# A minibinder interface with a bis(5'-nucleosyl)-tetraphosphatase

The target was the symmetrical bis(5'-nucleosyl)-tetraphosphatase from Eubacteriales.

Target sequence: MDIQQANELAQRSMSTKRFSHTLRVVQWAQELAEKHHVDEVKAQIAAYLHDIKKEISLQEQIKLAKEWQLSQYAAAEDHPHVLHGPLAAYWLEHEGGYKDAEVLAAIANHTLGAPGMGKLEMLIYSADLTEPHRTFPNVDKLRQSLYDNLENGTLLCVEHTLNYLRKSKRVIHPQTRLTYEDLKRRQKFADR

Starting binder sequence: MRFRPFSSLSFRERRKLTSRLVYLAVYDGNEELARKVIAALSSGSISGLSSRERERARALFRF

In silico complex, binder last:
């Protein structure tokens, strides 16, 4: 799959509003990839495809997660809004014949992160949260932090998500807590 | 123990391991072991795990 094919698949998989968000994620992800010497083609493909399962009903997402044996993710029915990343990656691999492990991981883990995230995974997670039309307080500080240092900026993005979920009294998926712990540990190791 | 650092794991292997670590941390109530295993995967060293911890962690790596 090339960039044009990813663009076309994304456009036919979602509403115009969702596709406009997708284009902004692609633009920001490409900018971060250039800055941090991450594969720009993979960054664009992953960004185009990250939300291709977002607009199917939450009930259908839960059904597919069970059918494809993804329901072992804890609290899938309590966190239906995080399923679309894993669903998209599974579909691309098993139905689409797509084999790029870095792109599949970046799509799958863009909702919750994961322990052991590589640069492409961190980049897509963070670009989705901080695309140019996000207006939540301090988003500009997150964008600057990502531009300055991808790992540290991603840690701050995950911390932002955890703080938001805690303040809104939403259940925090345990995978996101493990993601935070891994990135926090990497920061300490890198500072030695 | 068949220890393998993050860099040697396929996408499928990382997905299974992540699910098992979540289970260990939350449903088995052993978040400390989950954190130590993640540290070992990131550092490439199991020296922070006791013999009992290595034994309990062994199943996490059965792919």
């Amino acid at each position: 799959m090339d960039i044009q094919q990813a663009n076309e698949l994304a456009q036919r998989s979602m509403s115009t509003k969702r596709f406009s968000h997708t284009l902004r994620v692609v633009q920001w992800a490409q900018e971060l990839a250039e800055k941090h010497h991450v594969d720009e083609v993979k960054a664009q493909i992953a960004a185009y495809l990250h939300d291709i399962k977002k607009e199917i009903s939450l009930q259908e997402q839960i059904k597919l997660a069970k059918e494809w044996q993804l329901s072992q993710y804890a609290a899938a029915e309590d966190h239906p809004h995080v399923l679309h990343g894993p669903l998209a990656a599974y579909w691309l691999e098993h139905e689409g014949g797509y084999k790029d492990a870095e792109v599949l991981a970046a799509i799958a883990n863009h909702t919750l992160g994961a322990p052991g995230m590589g640069k492409l995974e961190m980049l897509i997670y963070s670009a989705d949260l901080t695309e140019p039309h996000r207006t939540f307080p301090n988003v500009d500080k997150l964008r600057q932090s990502l531009y300055d240092n991808l790992e540290n900026g991603t840690l701050l993005c995950v911390e932002h998500t955890l703080n938001y979920l805690r303040k809104s009294k939403r259940v925090i998926h345990p995978q996101t807590r493990l993601t935070y712990e891994d990135l926090k540990r990497r920061q300490k190791f890198a500072d030695r | 123990m068949r220890f393998r650092p993050f860099s040697s794991l396929s996408f499928r292997e990382r997905r299974k391991l992540t699910s098992r670590l979540v289970y260990l941390a939350v449903y088995d109530g052993n978040e400390e072991l989950a954190r130590k295993v993640i540290a070992a995967l990131s550092s490439g060293s199991i020296s922070g795990l006791s013999s009992r911890e290595r034994e309990r962690a062994r199943a996490l790596f059965r792919f």

Every structure and outcome described here was computed, and none was measured.

## The middle of the binder's first helix

Swapping in p.Thr18Ile + p.Ser19Gln gave a binder predicted to be stronger than the starting design. Thr18 had rested against target Gln175, and the more hydrophobic Ile18 also reached target Pro115. Ser19 had only grazed target Gln72, whereas the longer Gln19 lay against it and hydrogen-bonded to target Ser71. Either change could have helped, and both were carried forward.

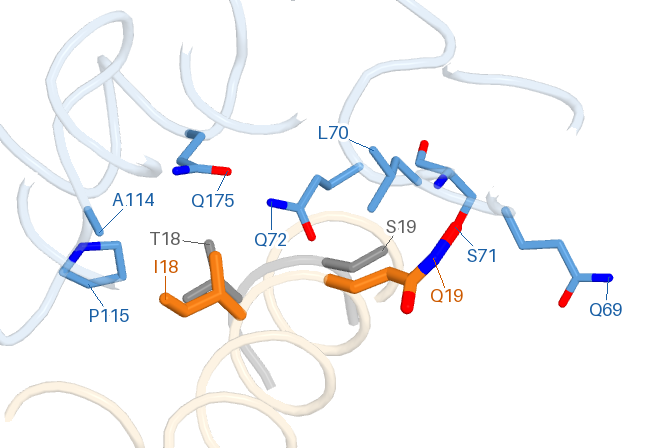
The p.Thr18Ile + p.Ser19Gln changes near target Ser71, Gln72, Pro115 and Gln175, with old side chains gray, new ones orange and target residues blue. The close-ups each come from a single predicted structure, whose polar contacts are dashed; a bond that most other predictions lack is treated as absent in the text.

## The two helices along the target surface

The p.Leu21Glu + p.Glu31Asp mutant was probably a far worse binder than the best design so far, as computed, and could not be placed reliably on the target. Leu21, in helix 1, had just brushed target Leu178, while Glu31, in helix 2, had formed a salt bridge with target Arg177. A charge at 21 may have disturbed the binder's own packing, or the shorter aspartate may have fallen short of the arginine.

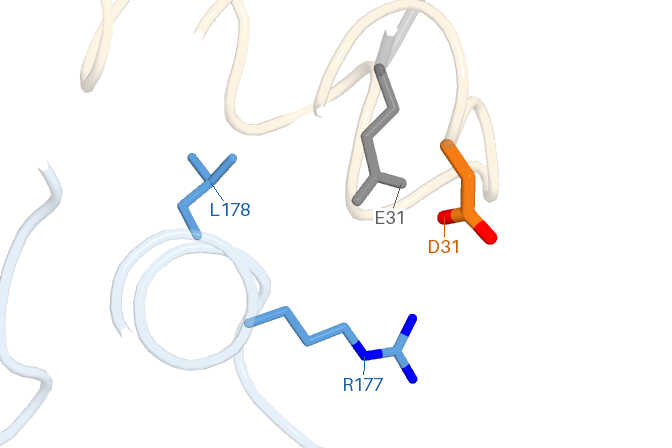
The p.Glu31Asp change with target Arg177 and Leu178.

Predicted binding strength for p.Arg12Met + p.Ser42Met was far lower than for the best design so far. In helix 1, Arg12 had formed a salt bridge with target Glu93; Met12 met target Leu70 instead. In helix 2, Ser42 had hydrogen-bonded to target Asp182; Met42 lay against target Gly116 and Arg186. These nonpolar contacts apparently did not repay the lost polar ones, and binder Phe11 and Ile38 also lost some packing.

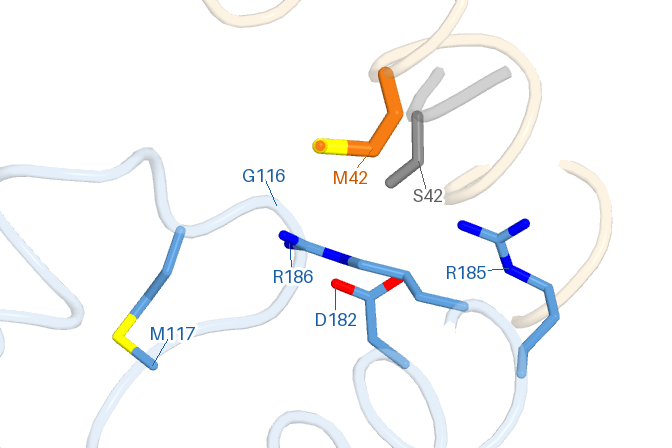
The p.Ser42Met change beside target Gly116, Asp182 and Arg186.

According to the prediction, p.Tyr27Phe + p.Ile38Leu made the binder worse at holding the target. Neither aromatic residue at 27 made a lasting contact. Ile38, in helix 2, had fitted against target Pro115, Leu178 and Asp182, but Leu38 missed Asp182, and contacts shifted at binder Phe11 and Val22. Since leucine and isoleucine are isomers, the branching of this side chain may have mattered.

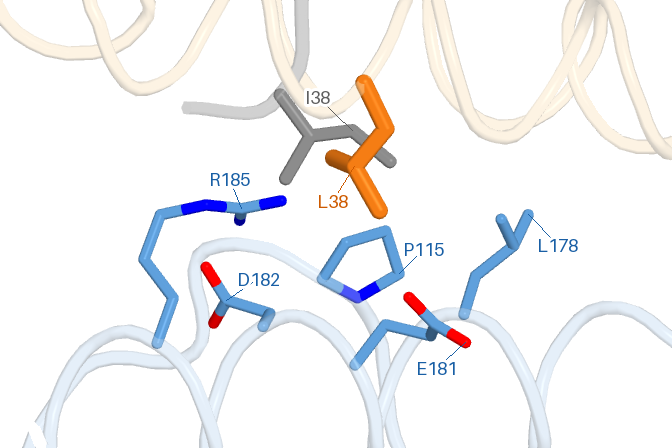
The p.Ile38Leu change among target Pro115, Leu178 and Asp182.

With p.Leu21Phe + p.Glu31Trp swapped in, the binder ended up much weaker in the model. Phe21 only skimmed target Pro115 and Leu178, adding little over leucine. Trp31 spread across target Pro174, Arg177 and Leu178 but gave up the salt bridge to Arg177. That loss, or crowding by the larger rings, could have outweighed the added contact.

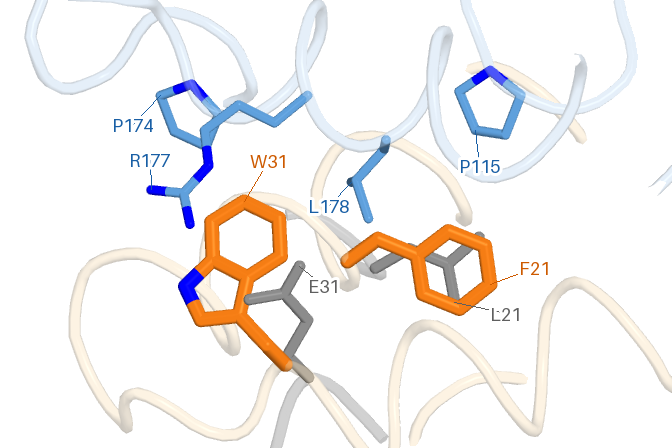
The p.Leu21Phe + p.Glu31Trp changes near target Pro115, Pro174, Arg177 and Leu178.

The p.Phe11Leu + p.Ile38Met mutant was also expected to be a far worse binder. Phe11, in helix 1, had occupied a largely nonpolar patch formed by target Ala89, Glu93, Ala101, Leu104, Ala105 and Ala108. Leu11 reached only Ala101 and Glu102, suggesting it was too small for the site. Met38 kept isoleucine's partners and added target Glu181, but binder Arg14 lost its hydrogen bond to the backbone of target Pro115.

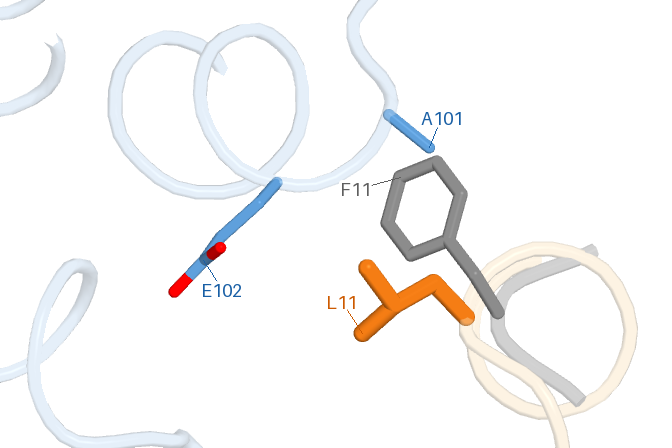
The p.Phe11Leu change with target Ala101 and Glu102, the old binder laid onto the new pose.

## The binder's opening loop and flanking helices

Computed binding strength for p.Phe6Pro + p.Glu31Lys + p.Ser42Gln was lower than for the best design so far. In the loop, Phe6 had covered target Pro115 and Gly116, while Pro6 retained only Gly116. Lys31 reversed the charge facing target Arg177 and found no stable partner. Gln42 exchanged the hydrogen bond to target Asp182 for contact with target Arg185. The salt bridge between binder Arg12 and target Glu93 also disappeared, leaving several plausible causes.

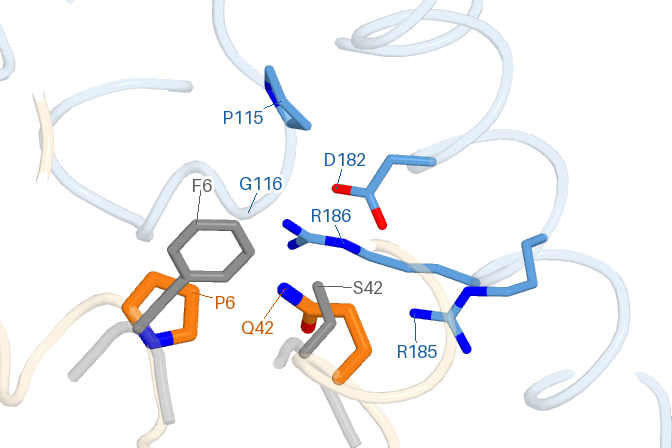
The p.Phe6Pro and p.Ser42Gln changes near target Pro115, Gly116, Asp182 and Arg185.

The prediction had p.Phe6Gln + p.Arg12Lys making the binder far worse at holding the target. Gln6 replaced the ring's packing with hydrogen bonds to target Asp182 and the backbone of target Gly116. Lys12 kept arginine's charge but not its salt bridge to target Glu93. The binder shifted, and its Phe11 left target Glu93, Leu104 and Ala105, so the new hydrogen bonds seemed to come at the cost of the fit elsewhere.

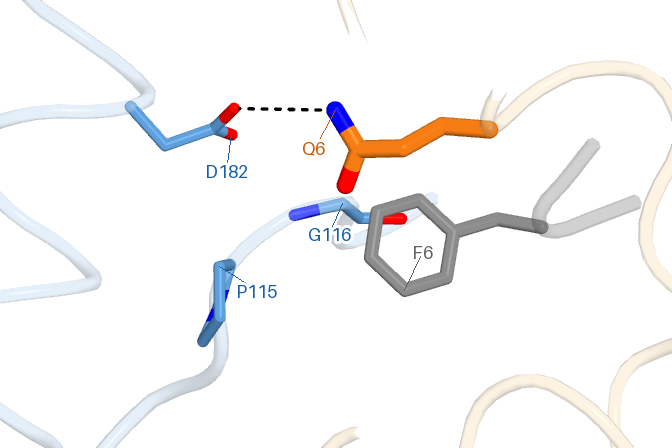
The p.Phe6Gln change with target Pro115, Gly116 and Asp182.

## Helix 2 and the surface around target Leu178

Swapping in p.Leu21Trp + p.Arg35Lys + p.Ile38Val left a binder predicted to be far weaker, with no trustworthy bound arrangement. Previously, Leu21 had grazed target Leu178, Arg35 had leaned on target Glu181, and Ile38 had met target Pro115, Leu178 and Asp182. Extra bulk at 21 and a shorter side chain at 38 were possible causes, but there were no new contacts to examine.

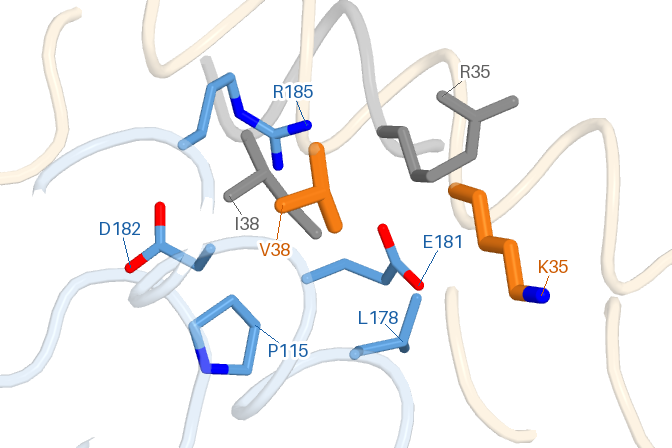
The p.Arg35Lys and p.Ile38Val changes near target Pro115, Leu178, Glu181 and Asp182.

By the calculation, p.Phe6Met + p.Arg35Gln was probably a worse binder. Met6 stayed against target Gly116 but lost target Pro115. Gln35 touched target Glu181 as arginine had, though without a complementary charge. Both changes thus gave something up without finding a new partner.

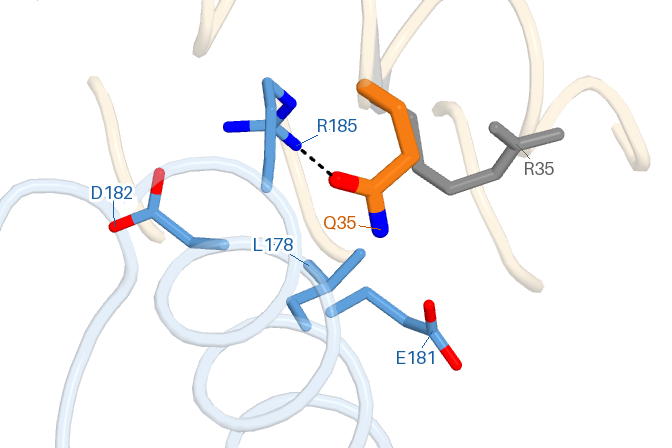
The p.Arg35Gln change beside target Leu178, Glu181 and Asp182.

## The patch around target Tyr90 and the face of helix 2

Modelled binding strength for p.Phe11Trp + p.Arg35Leu was higher than for the best design so far. Trp11 kept target Ala89, Leu104, Ala105 and Ala108, left Ala101, and reached Leu70 and Tyr90. It also hydrogen-bonded to target Glu93, which phenylalanine's ring could not do. Leu35 extended its position's contact from target Glu181 to Leu178 and Asp182, so nonpolar fit seemed more useful there than charge. Binder Arg12 traded its salt bridge for contact with target Tyr90, and binder Phe6 lost target Pro115. Both changes were retained.

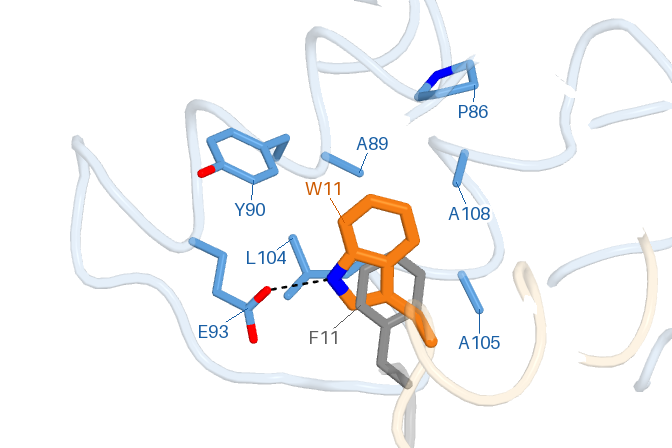
The p.Phe11Trp change among target Ala89, Tyr90, Glu93, Leu104, Ala105 and Ala108.

According to the prediction, p.Arg15Met + p.Ala39Glu + p.Ser42Arg made the binder better at holding the target. In helix 1, Arg15 had touched target Leu70 and Pro86 and hydrogen-bonded to the Leu70 backbone; Met15 settled against Leu70 and target Tyr73. Ala39 had scarcely reached target Arg185, but Glu39 formed a salt bridge with it, as binder Glu32 now did too. Ser42 had by then only grazed target Gly116, whereas Arg42 lay along Gly116 and target Arg186 despite the like charge. The new salt bridges were a plausible source of the gain, and all three changes were kept.

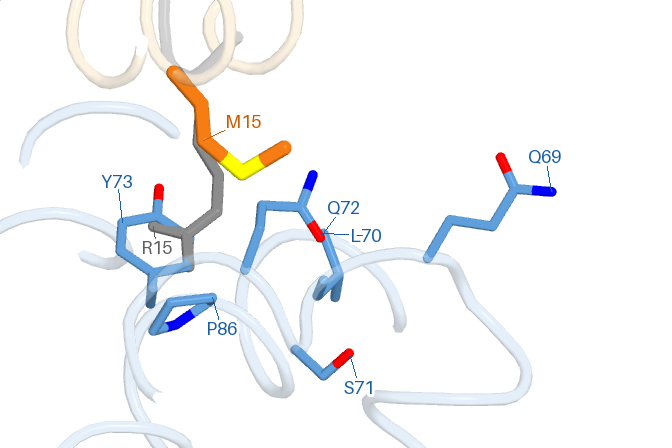
The p.Arg15Met change near target Leu70, Tyr73 and Pro86.

Introducing p.Arg12Leu + p.Ala25Arg produced a weaker binder in the model. Arg12 had rested on target Tyr90, but Leu12 merely brushed target Leu70. In helix 1, Arg25 preserved alanine's contact with target Leu178 and added a salt bridge to target Glu181, while binder Glu31 lost its own to target Arg177. With one salt bridge traded for another, the lost tyrosine contact was a reasonable suspect.

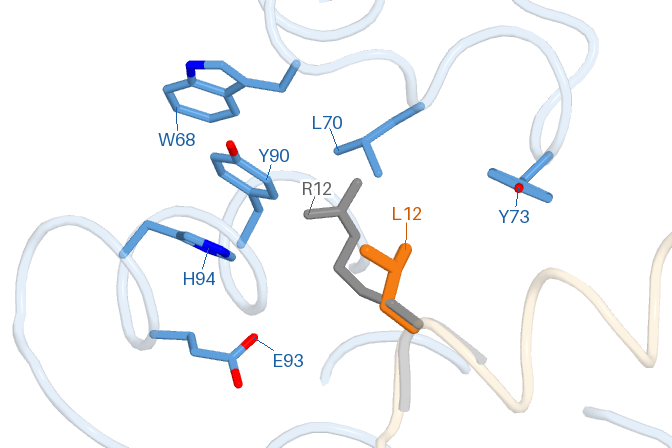
The p.Arg12Leu change near target Leu70, Tyr90 and Glu93.

The p.Trp11Phe + p.Leu35Arg + p.Arg42Ser mutant, which restored three starting residues, was predicted to be a far worse binder. Phe11 lacked tryptophan's hydrogen bond to target Glu93 and its reach to target Leu70 and Tyr90. Arg35 kept only a faint touch on target Glu181, and Ser42 lost target Arg186. Binder Met15 also left target Leu70 and Tyr73. The result supported the replaced residues as a group, without separating their contributions.

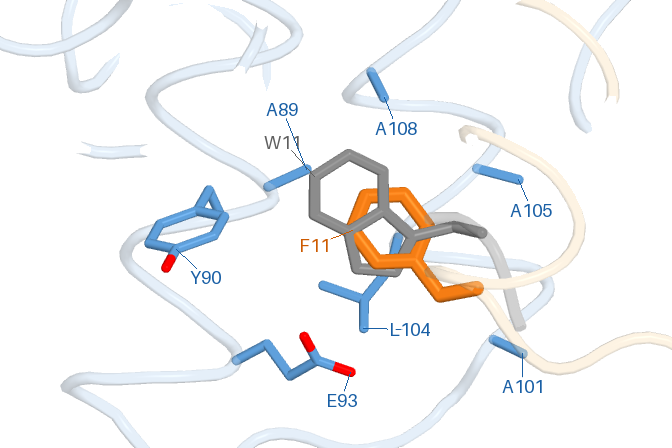
The p.Trp11Phe change among target Ala89, Tyr90, Glu93, Ala101 and Leu104.

Predicted binding strength for p.Ala25Arg + p.Ala34Val was about level with the best design so far, and neither change was kept. Arg25 again paired with target Glu181 as binder Glu31 parted from target Arg177. In helix 2, Val34 reached target Leu178, which alanine had not, but binder Leu35 lost target Asp182. Gains and losses appeared to cancel. The comparison also pointed to p.Arg12Leu as the earlier liability, although Val34 could have been compensating here.

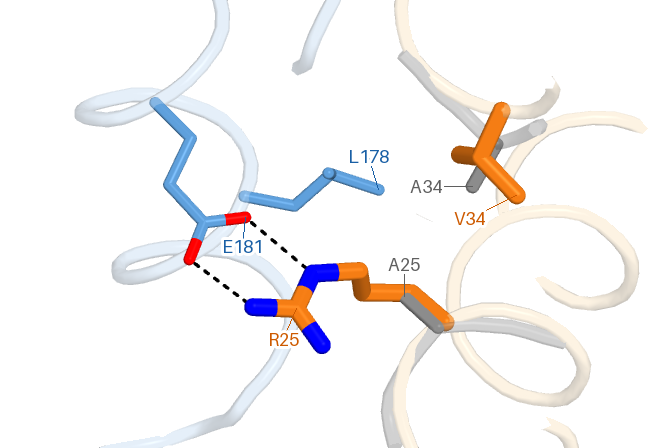
The p.Ala25Arg + p.Ala34Val changes with target Leu178 and Glu181.

## The assembled interface

The best design overall carried p.Phe11Trp + p.Arg15Met + p.Thr18Ile + p.Ser19Gln + p.Arg35Leu + p.Ala39Glu + p.Ser42Arg. It was predicted to bind far better than the starting design, with a confidently modelled interface.

Final binder sequence: MRFRPFSSLSWRERMKLIQRLVYLAVYDGNEELALKVIEALRSGSISGLSSRERERARALFRF

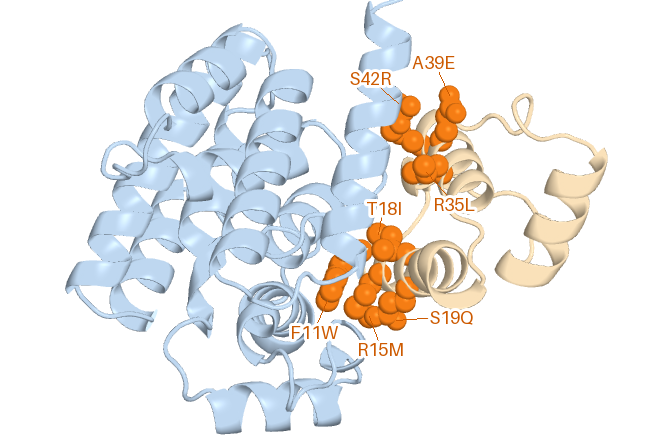
The final complex, with the target pale blue, the binder pale orange and side chains that differed from the start as orange spheres.

## What the target favored

On helix 1, the predictions favored a large aromatic hydrogen-bond donor at binder position 11, covering the target's nonpolar patch and reaching its Glu93. They also favored Arg12 against target Tyr90, Met15 against target Leu70 and Tyr73, Ile18 against target Pro115, and Gln19 beside target Gln72. Binder Arg14, paired with target Glu121, and Val22, against target Pro174 and Gln175, were never varied.

On helix 2, they favored branched nonpolar residues, Leu35 and Ile38, around target Leu178. Binder glutamates at 31, 32 and 39 complemented target Arg177 and Arg185, and the long Arg42 reached target Gly116 and Arg186.

They argued against shrinking position 11, placing charge or bulk at 21, and replacing binder Phe6, Arg12, Glu31 or Ile38, even with similar residues. Because every mutant combined changes, these preferences remained inferences, and an added contact was no guarantee of stronger predicted binding when others were lost.